Biochemist: The target is hydrogenase maturation protease: MGLVVKIEDLLHQKTCIVGMGNYLKRDDAAGLFVVEGLKKRGVPGGVILMNVEDVPENYAYQIAELDCDNVLIVDAVQSGGEVGSVLFGRLCEMEEIAGDYSTHKLSLALTGKILEKYHKKVWLLGIEVRDTGFGAGLSNEVNQSVRLICDLIVDYITEDQKEPVYEH

The starting minibinder is: SIRERVEEALEHGVSVERTPDGRDLVIVALVRRGILVLPLRVTDDPAEVARAERIGRENNPALREFLERRR

Modelled complex:
């Protein structure tokens, strides 16, 4: 109940979805491919999509200037869990618990602190991965999860963004 | 819709739905070390489905407690 309410509330409000990772490190690109998948599907208004690759801190002030209240960062994580699993929560809470989840930890922490100072709520959607070796393209397991995650996000957006009825 | 399946998993610990190509969409909702975790997969292996259903049911009380505490 709480997660569903938080995701729905997040996507009802003005939200920026920020993908990060490295296209040349296999599954490390999972967050980038989520944003690319959302762009290809076409998300209706209110949601801003950005890919910042592996330098989110270079975009922090640009993101802070966007007309959004929430920032959802999508990133690959290695927490020892089942590959393809989704982890979700407030970035500040996950940093305290999950200090070793991401090779991007310091970059995320800095970006999160800047954005919170500018009154953005920052969330992390982590995708559990295994293969971050040199190479392009996602492993099959991670690619499947990326597609399901894109479908999930689109479902929330489109079900809540059906054209309002103004007739009466 | 996959949203409805996720909502079902959050409520009951697991959701299983047959896909049009004859496989199963399996979603498990867990809490691990204070973090919400959602394994998602499409599989044609009945043993994976059975395992997911067991895991989801067994962990659902911990998930319900976690969600209640965070309200």
């Amino acid at each position: 109940m709480g997660l569903v309410v938080k995701i729905e509330d997040l996507l009802h409000q003005k939200t920026c979805i920020v993908g990060m990772g490295n296209y040349l490190k296999r599954d490390d690109a999972a967050g980038l491919f989520v944003v690319e998948g959302l762009k290809k599907r076409g998300v209706p208004g209110g949601v801003i999509l950005m890919n910042v690759e592996d330098v989110p801190e270079n975009y922090a002030y640009q993101i802070a200037e966007l007309d959004c209240d929430n920032v959802l960062i999508v990133d690959a994580v290695q927490s020892g869990g089942e590959v393809g699993s989704v982890l979700f929560g407030r970035l500040c809470e996950m940093e305290e618990i999950a200090g070793d989840y991401s090779t991007h930890k310091l970059s995320l922490a800095l970006t999160g602190k800047i954005l919170e100072k500018y009154h953005k709520k920052v969330w992390l959607l982590g995708i559990e991965v295994r293969d971050t070796g040199f190479g392009a393209g996602l492993s099959n397991e991670v690619n499947q999860s990326v597609r399901l995650i894109c479908d999930l996000i689109v479902d929330y957006i489109t079900e809540d963004q059906k054209e309002p009825v103004y007739e009466h | 819709s996959i949203r409805e399946r996720v909502e079902e998993a959050l409520e009951h610990g697991v959701s299983v739905e047959r896909t049009p190509d004859g496989r199963d969409l399996v979603i498990v909702a867990l809490v691990r070390r204070g973090i919400l975790v959602l394994p998602l997969r499409v599989t044609d292996d009945p043993a994976e489905v059975a395992r997911a259903e067991r895991i989801g049911r067994e962990n659902n009380p911990a998930l319900r407690e976690f969600l209640e505490r965070r309200r």

Structural biologist: Every structure and binding outcome here is predicted by computation, not measured.

Biochemist: In the first round, how does Ile2Val/Leu67Arg affect the binder's affinity?

Structural biologist: Predicted affinity decreases, so the starting design remains our reference. Ile2, in the binder's first helix, rests against target Leu148, Asp151 and Leu152, and the shorter valine loses Leu148. Leu67, in the second helix, only grazes the target, and arginine finds no steady partner. Lost hydrophobic packing may be responsible, but neither mutation is isolated.

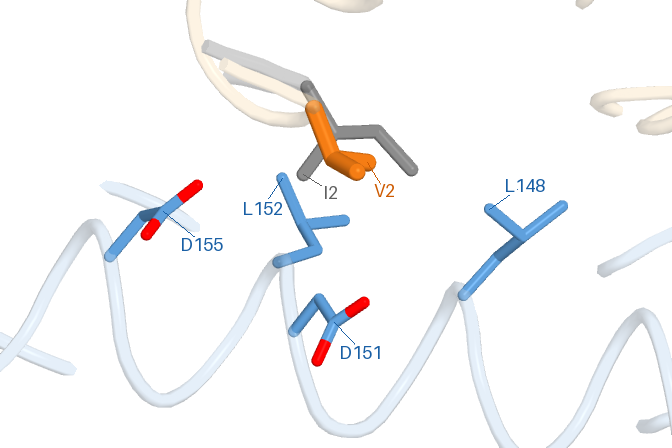
Ile2Val beside target Leu148, Asp151 and Leu152, with the old side chain gray, the new one orange and target residues blue. Each close-up shows one of several predicted models, with close polar atoms joined by dashes; the text follows the consensus of the predictions, so the two can differ.

Biochemist: What is your verdict on Arg41Lys?

Structural biologist: Favourable; predicted binding goes up, and this becomes the reference. On the binder's third strand, either residue forms a salt bridge with target Glu82. Binder Ile35 gains contact with target Met94, and binder Leu40 with target Leu148, so lysine may help the strand settle.

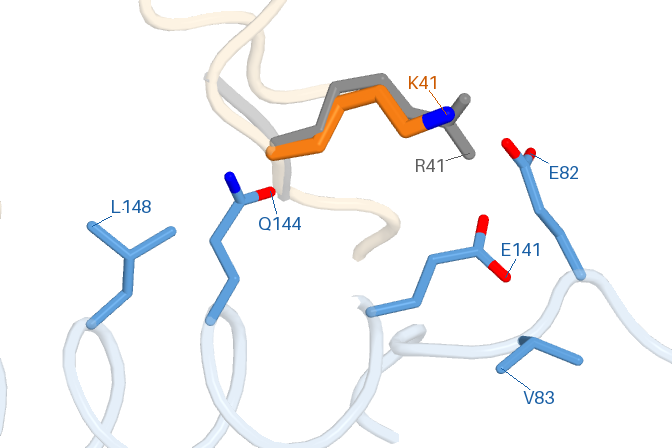
Arg41Lys with target Glu82, Glu141 and Leu148.

Biochemist: True or false: Leu36Trp strengthens binding.

Structural biologist: False; modelled binding gets far weaker. Leu36, also on the third strand, makes a backbone hydrogen bond with target Phe88. Tryptophan leans on Phe88 but loses that bond, and binder Ile35 loses target Leu87. Its bulk probably disrupts the pairing between binder and target strands.

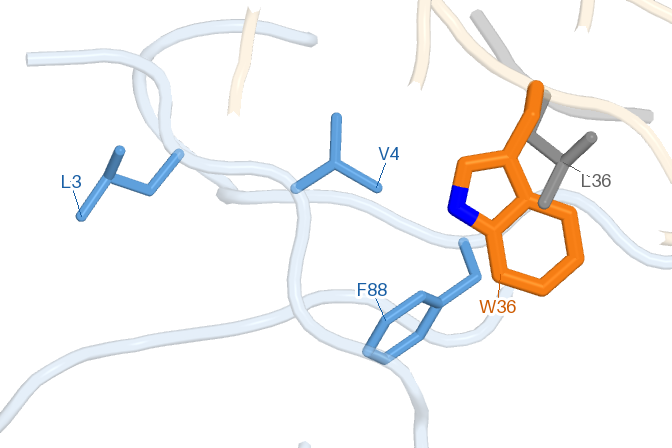
Leu36Trp with target Leu3, Val4 and Phe88.

Biochemist: Does the Arg32Lys/Ile35Asp variant lose affinity?

Structural biologist: Yes, the predicted loss is large, and the binder cannot be placed reliably. In the reference, Arg32 only brushes target Gly81, while Ile35 nestles among target Leu87, Met94 and Ile97. Burying a charged aspartate there would plausibly be costly, though the lysine could contribute too.

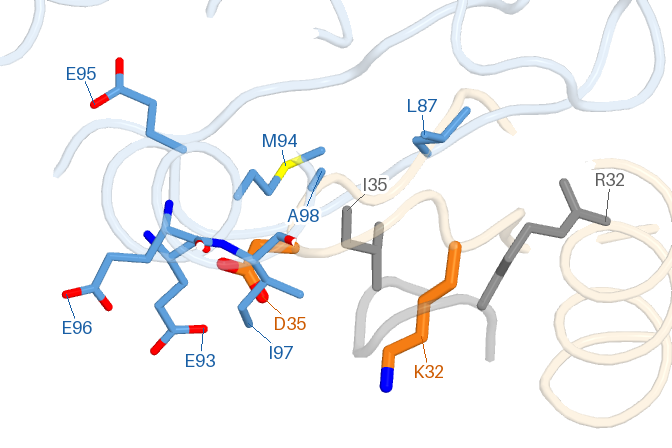
Arg32Lys/Ile35Asp laid onto the earlier design's pose, near target Leu87, Met94 and Ile97.

Biochemist: Does Ile35Ala make a better binder?

Structural biologist: No, it is predicted to be worse. Alanine gives up isoleucine's packing and only skims target Phe88 and Met94. With no charge introduced, this suggests that the hydrophobic patch needs a side chain large enough to fill it.

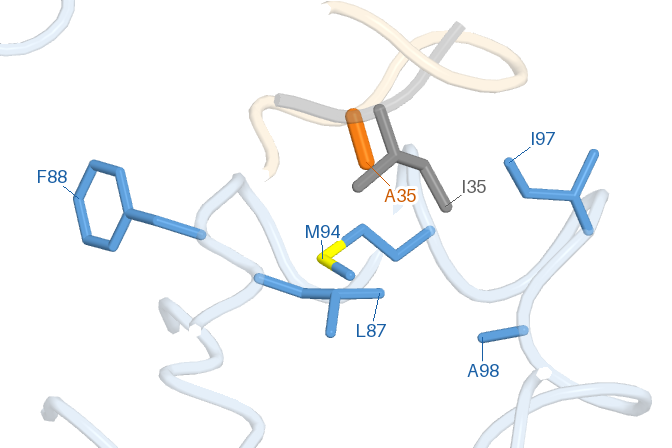
Ile35Ala with target Leu87, Phe88, Met94 and Ile97.

Biochemist: If the reference acquires Arg71Gln, which way does binding move?

Structural biologist: Probably nowhere; the prediction is flat, and the reference stands. Neither residue at the binder's C-terminus holds a steady contact with the target.

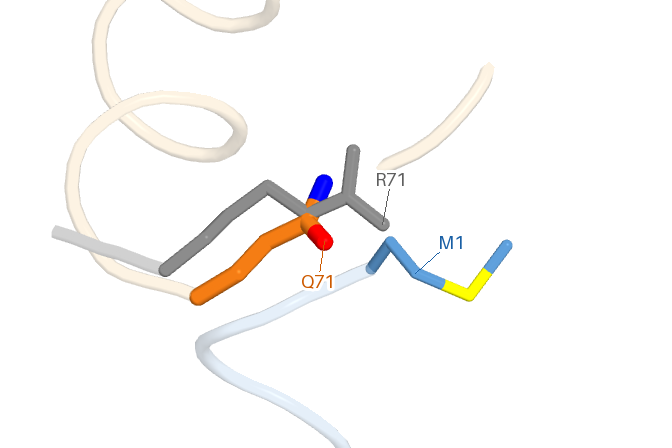
Arg71Gln with target Met1.

Biochemist: What effect does Arg33His have on affinity?

Structural biologist: No discernible effect is predicted, so arginine stays. From a binder loop, it lightly touches target Ile97. Histidine brushes both Ile97 and target Tyr101, apparently too faintly to matter.

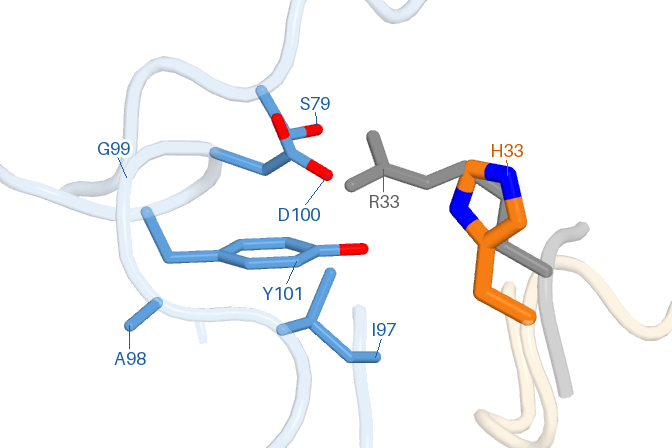
Arg33His with target Ile97 and Tyr101.

Biochemist: How do you judge Arg23Trp?

Structural biologist: Very unfavourable; computed binding falls sharply. Arg23, on the binder's second strand, just reaches target Gln144, while tryptophan has no steady contact. Binder Val42 also loses its backbone hydrogen bond to Gln144. The damage may therefore be indirect, though the contacts hardly explain its size.

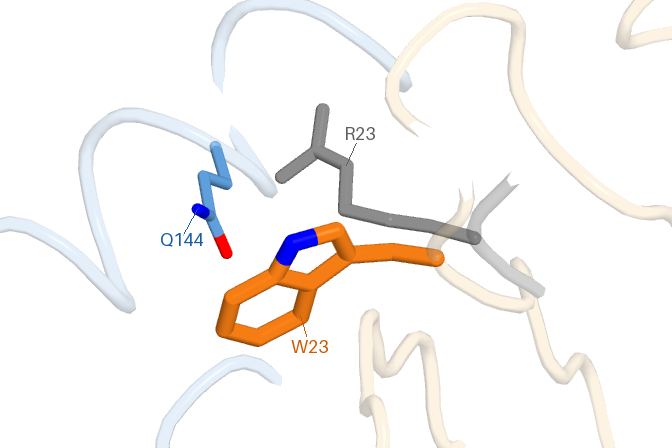
Arg23Trp with target Gln144.

Biochemist: True or false: Arg3Lys/Val42Ile strengthens binding.

Structural biologist: True, predicted binding improves, and both mutations join the reference. In the first helix, Lys3 keeps the salt bridge to target Glu8 and the packing against Asp155 and Tyr156. It loses the bridge to target Asp160, but adds contact with Glu159 and a backbone hydrogen bond to Asp155. Binder Ile42 meets target Gln144 just as valine does. This round cannot divide the credit.

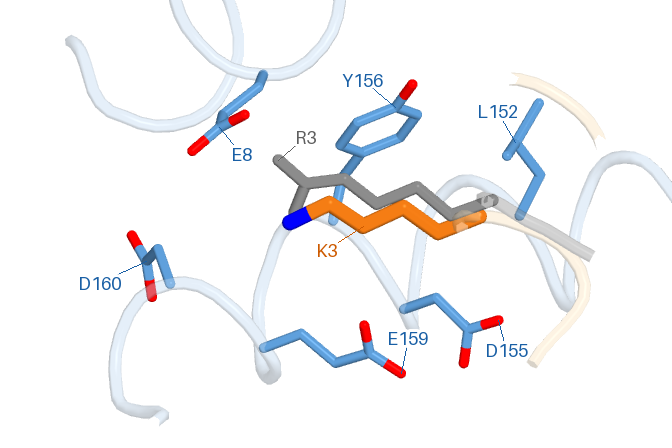
Arg3Lys with target Glu8, Asp155, Tyr156, Glu159 and Asp160.

Biochemist: Does Leu36Tyr cost affinity?

Structural biologist: Yes, a great deal in the prediction. Tyrosine keeps the backbone bond to target Phe88 and presses against that residue and target Lys6, while binder Phe66 and Arg70 lose target Val4. Since tryptophan also fares badly, a large aromatic ring seems to fit poorly here, even when the bond survives.

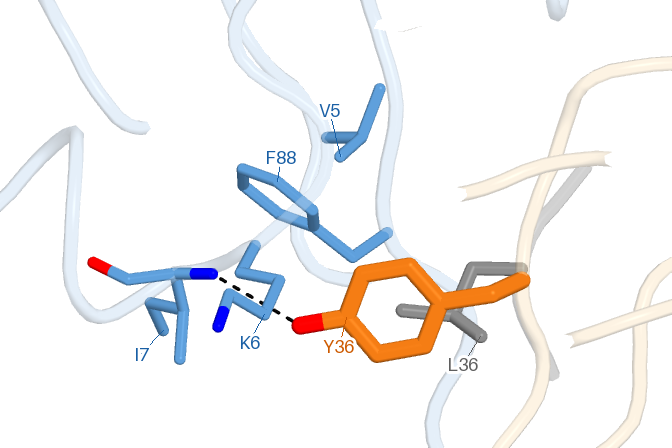
Leu36Tyr with target Val5, Lys6 and Phe88.

Biochemist: Is the binder better with Ile42Leu?

Structural biologist: No, it is expected to be worse. Leucine retains the backbone hydrogen bond to target Gln144 but no longer packs against it. Binder Lys3 also loses target Glu159, and the contacts with target Val4 go. Valine and isoleucine both branch at the beta carbon, which may suit this strand position.

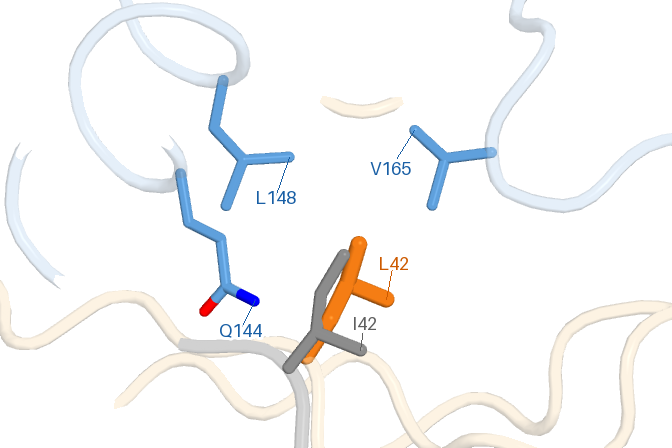
Ile42Leu with target Gln144 and Leu148.

Biochemist: Suppose the reference takes on Ile2Gln. Where does binding go?

Structural biologist: Far downward, according to the prediction, with no reliable bound arrangement. Ile2 lies against Leu148, Asp151 and Leu152 on a target helix. Polar glutamine is probably a poor partner for those leucines.

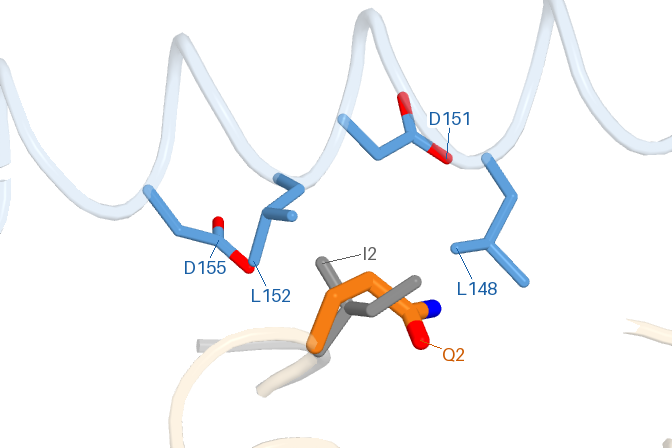
Ile2Gln with target Leu148, Asp151, Leu152 and Asp155.

Biochemist: Evaluate the effect of Arg33Gln on affinity.

Structural biologist: Computed affinity is about the same, so the reference holds. Arg33 now rests on target Ile97, which glutamine only grazes. Binder Phe66 and Arg70 lose target Val4 here too, suggesting that those contacts count for little.

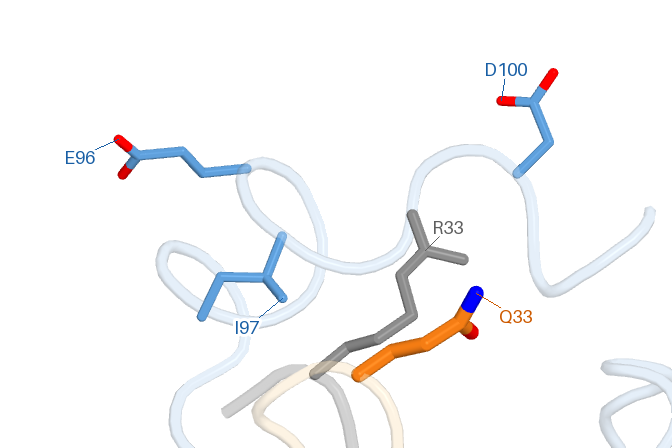
Arg33Gln with target Glu96, Ile97 and Asp100.

Biochemist: And your verdict on Arg33Asn?

Structural biologist: Neutral; predicted binding is flat, and arginine stays. Asparagine likewise loosens the contact with target Ile97, and the contacts with target Val4 disappear again. This loop position appears to accept varied polar residues.

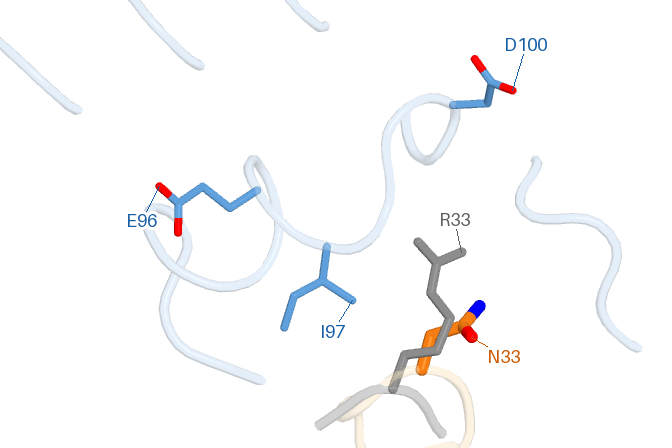
Arg33Asn with target Glu96, Ile97 and Asp100.

Biochemist: True or false: Lys41Arg strengthens binding.

Structural biologist: False; modelled binding gets weaker, in agreement with the second round. Both residues form the salt bridge to target Glu82, and only binder Phe66's contact with target Val4 is lost. The contacts don't really explain the preference for lysine.

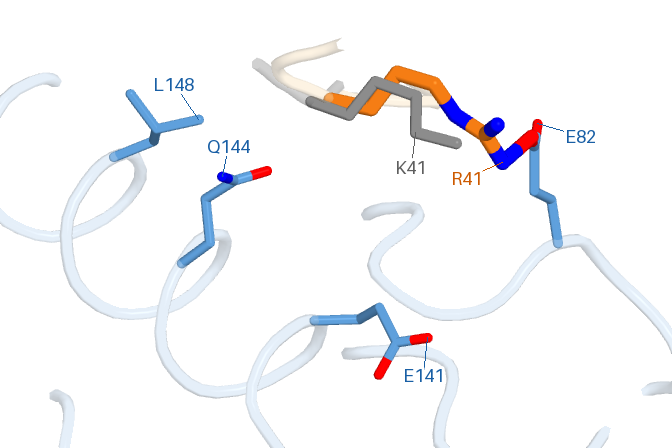
Lys41Arg with target Glu82 and Glu141.

Biochemist: Does the Glu7Arg variant lose affinity?

Structural biologist: Yes, predicted affinity drops. Glu7, in the binder's first helix, sits near the similarly charged target Glu8, and arginine turns that pairing into a salt bridge. Binder Ser1 and Ile42 gain contacts too, while those with target Val4 go. These changes leave the drop unexplained, and show that an added salt bridge guarantees nothing.

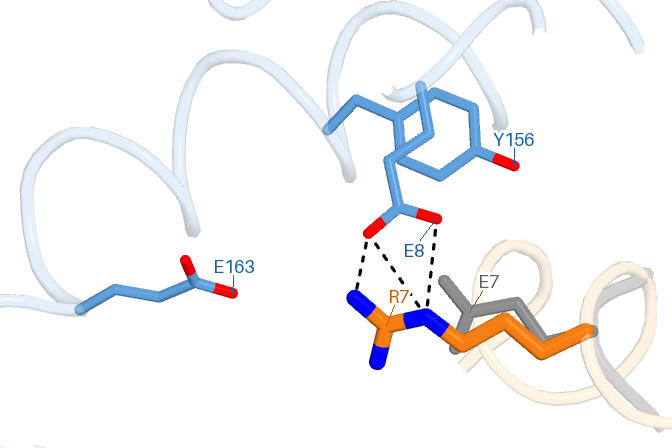
Glu7Arg with target Glu8, Tyr156 and Glu163.

Biochemist: Does Pro39Arg make a better binder?

Structural biologist: Yes, it is predicted to, and it becomes the reference. Pro39, on the third strand, touches target Ser85. Arginine keeps that contact and lies against target Glu82, forming a salt bridge, while binder Ile42 shifts its packing from target Gln144 to Leu148. The charge pairing may help, as may relieving a strand of proline's rigid backbone.

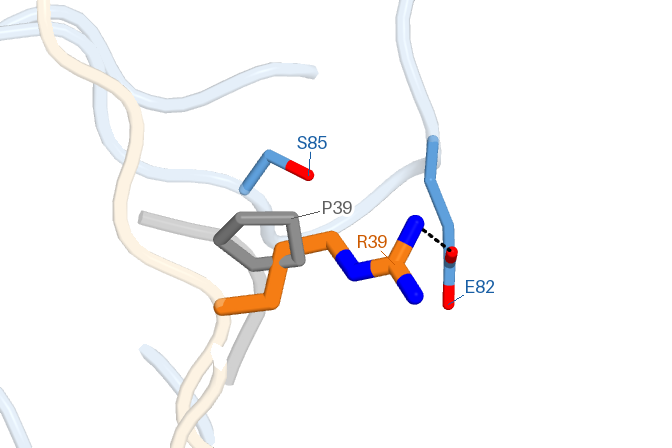
Pro39Arg with target Glu82 and Ser85.

Biochemist: Which design is best overall?

Structural biologist: The one carrying Arg3Lys/Pro39Arg/Arg41Lys/Val42Ile. It is predicted to bind far better than the start, with a confidently modelled interface. Its sequence is: SIKERVEEALEHGVSVERTPDGRDLVIVALVRRGILVLRLKITDDPAEVARAERIGRENNPALREFLERRR

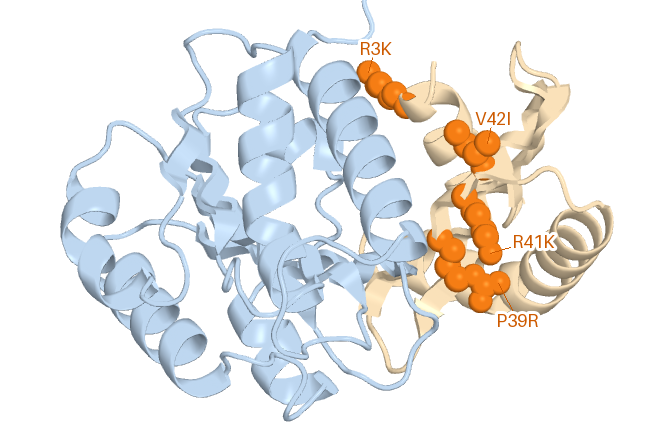
The whole final complex, with the target pale blue, the binder pale orange and the side chains that differ from the start as orange spheres.

Biochemist: So what does this target want from a binder?

Structural biologist: The predictions favor a binder strand paired with the target's, through backbone bonds from binder Leu36 and Leu38 to target Phe88 and Val86. Around it they favor aliphatic packing: binder Ile35 against target Leu87, Met94 and Ile97, binder Ile2 against target Leu148 and Leu152, and a beta-branched residue at binder position 42 beside target Gln144 and Leu148.

They also favor positive side chains at particular acidic sites. In the final model, binder Lys3 pairs with target Glu8, Arg39 with target Glu82, and Lys41 now with target Glu141. Binder positions 33 and 71 tolerate the polar replacements tried.

On the binder, the predictions argue against large aromatics at 23 and 36, a polar residue at 2, a small or probably a charged one at 35, leucine at 42, and arginine at 7 or 41.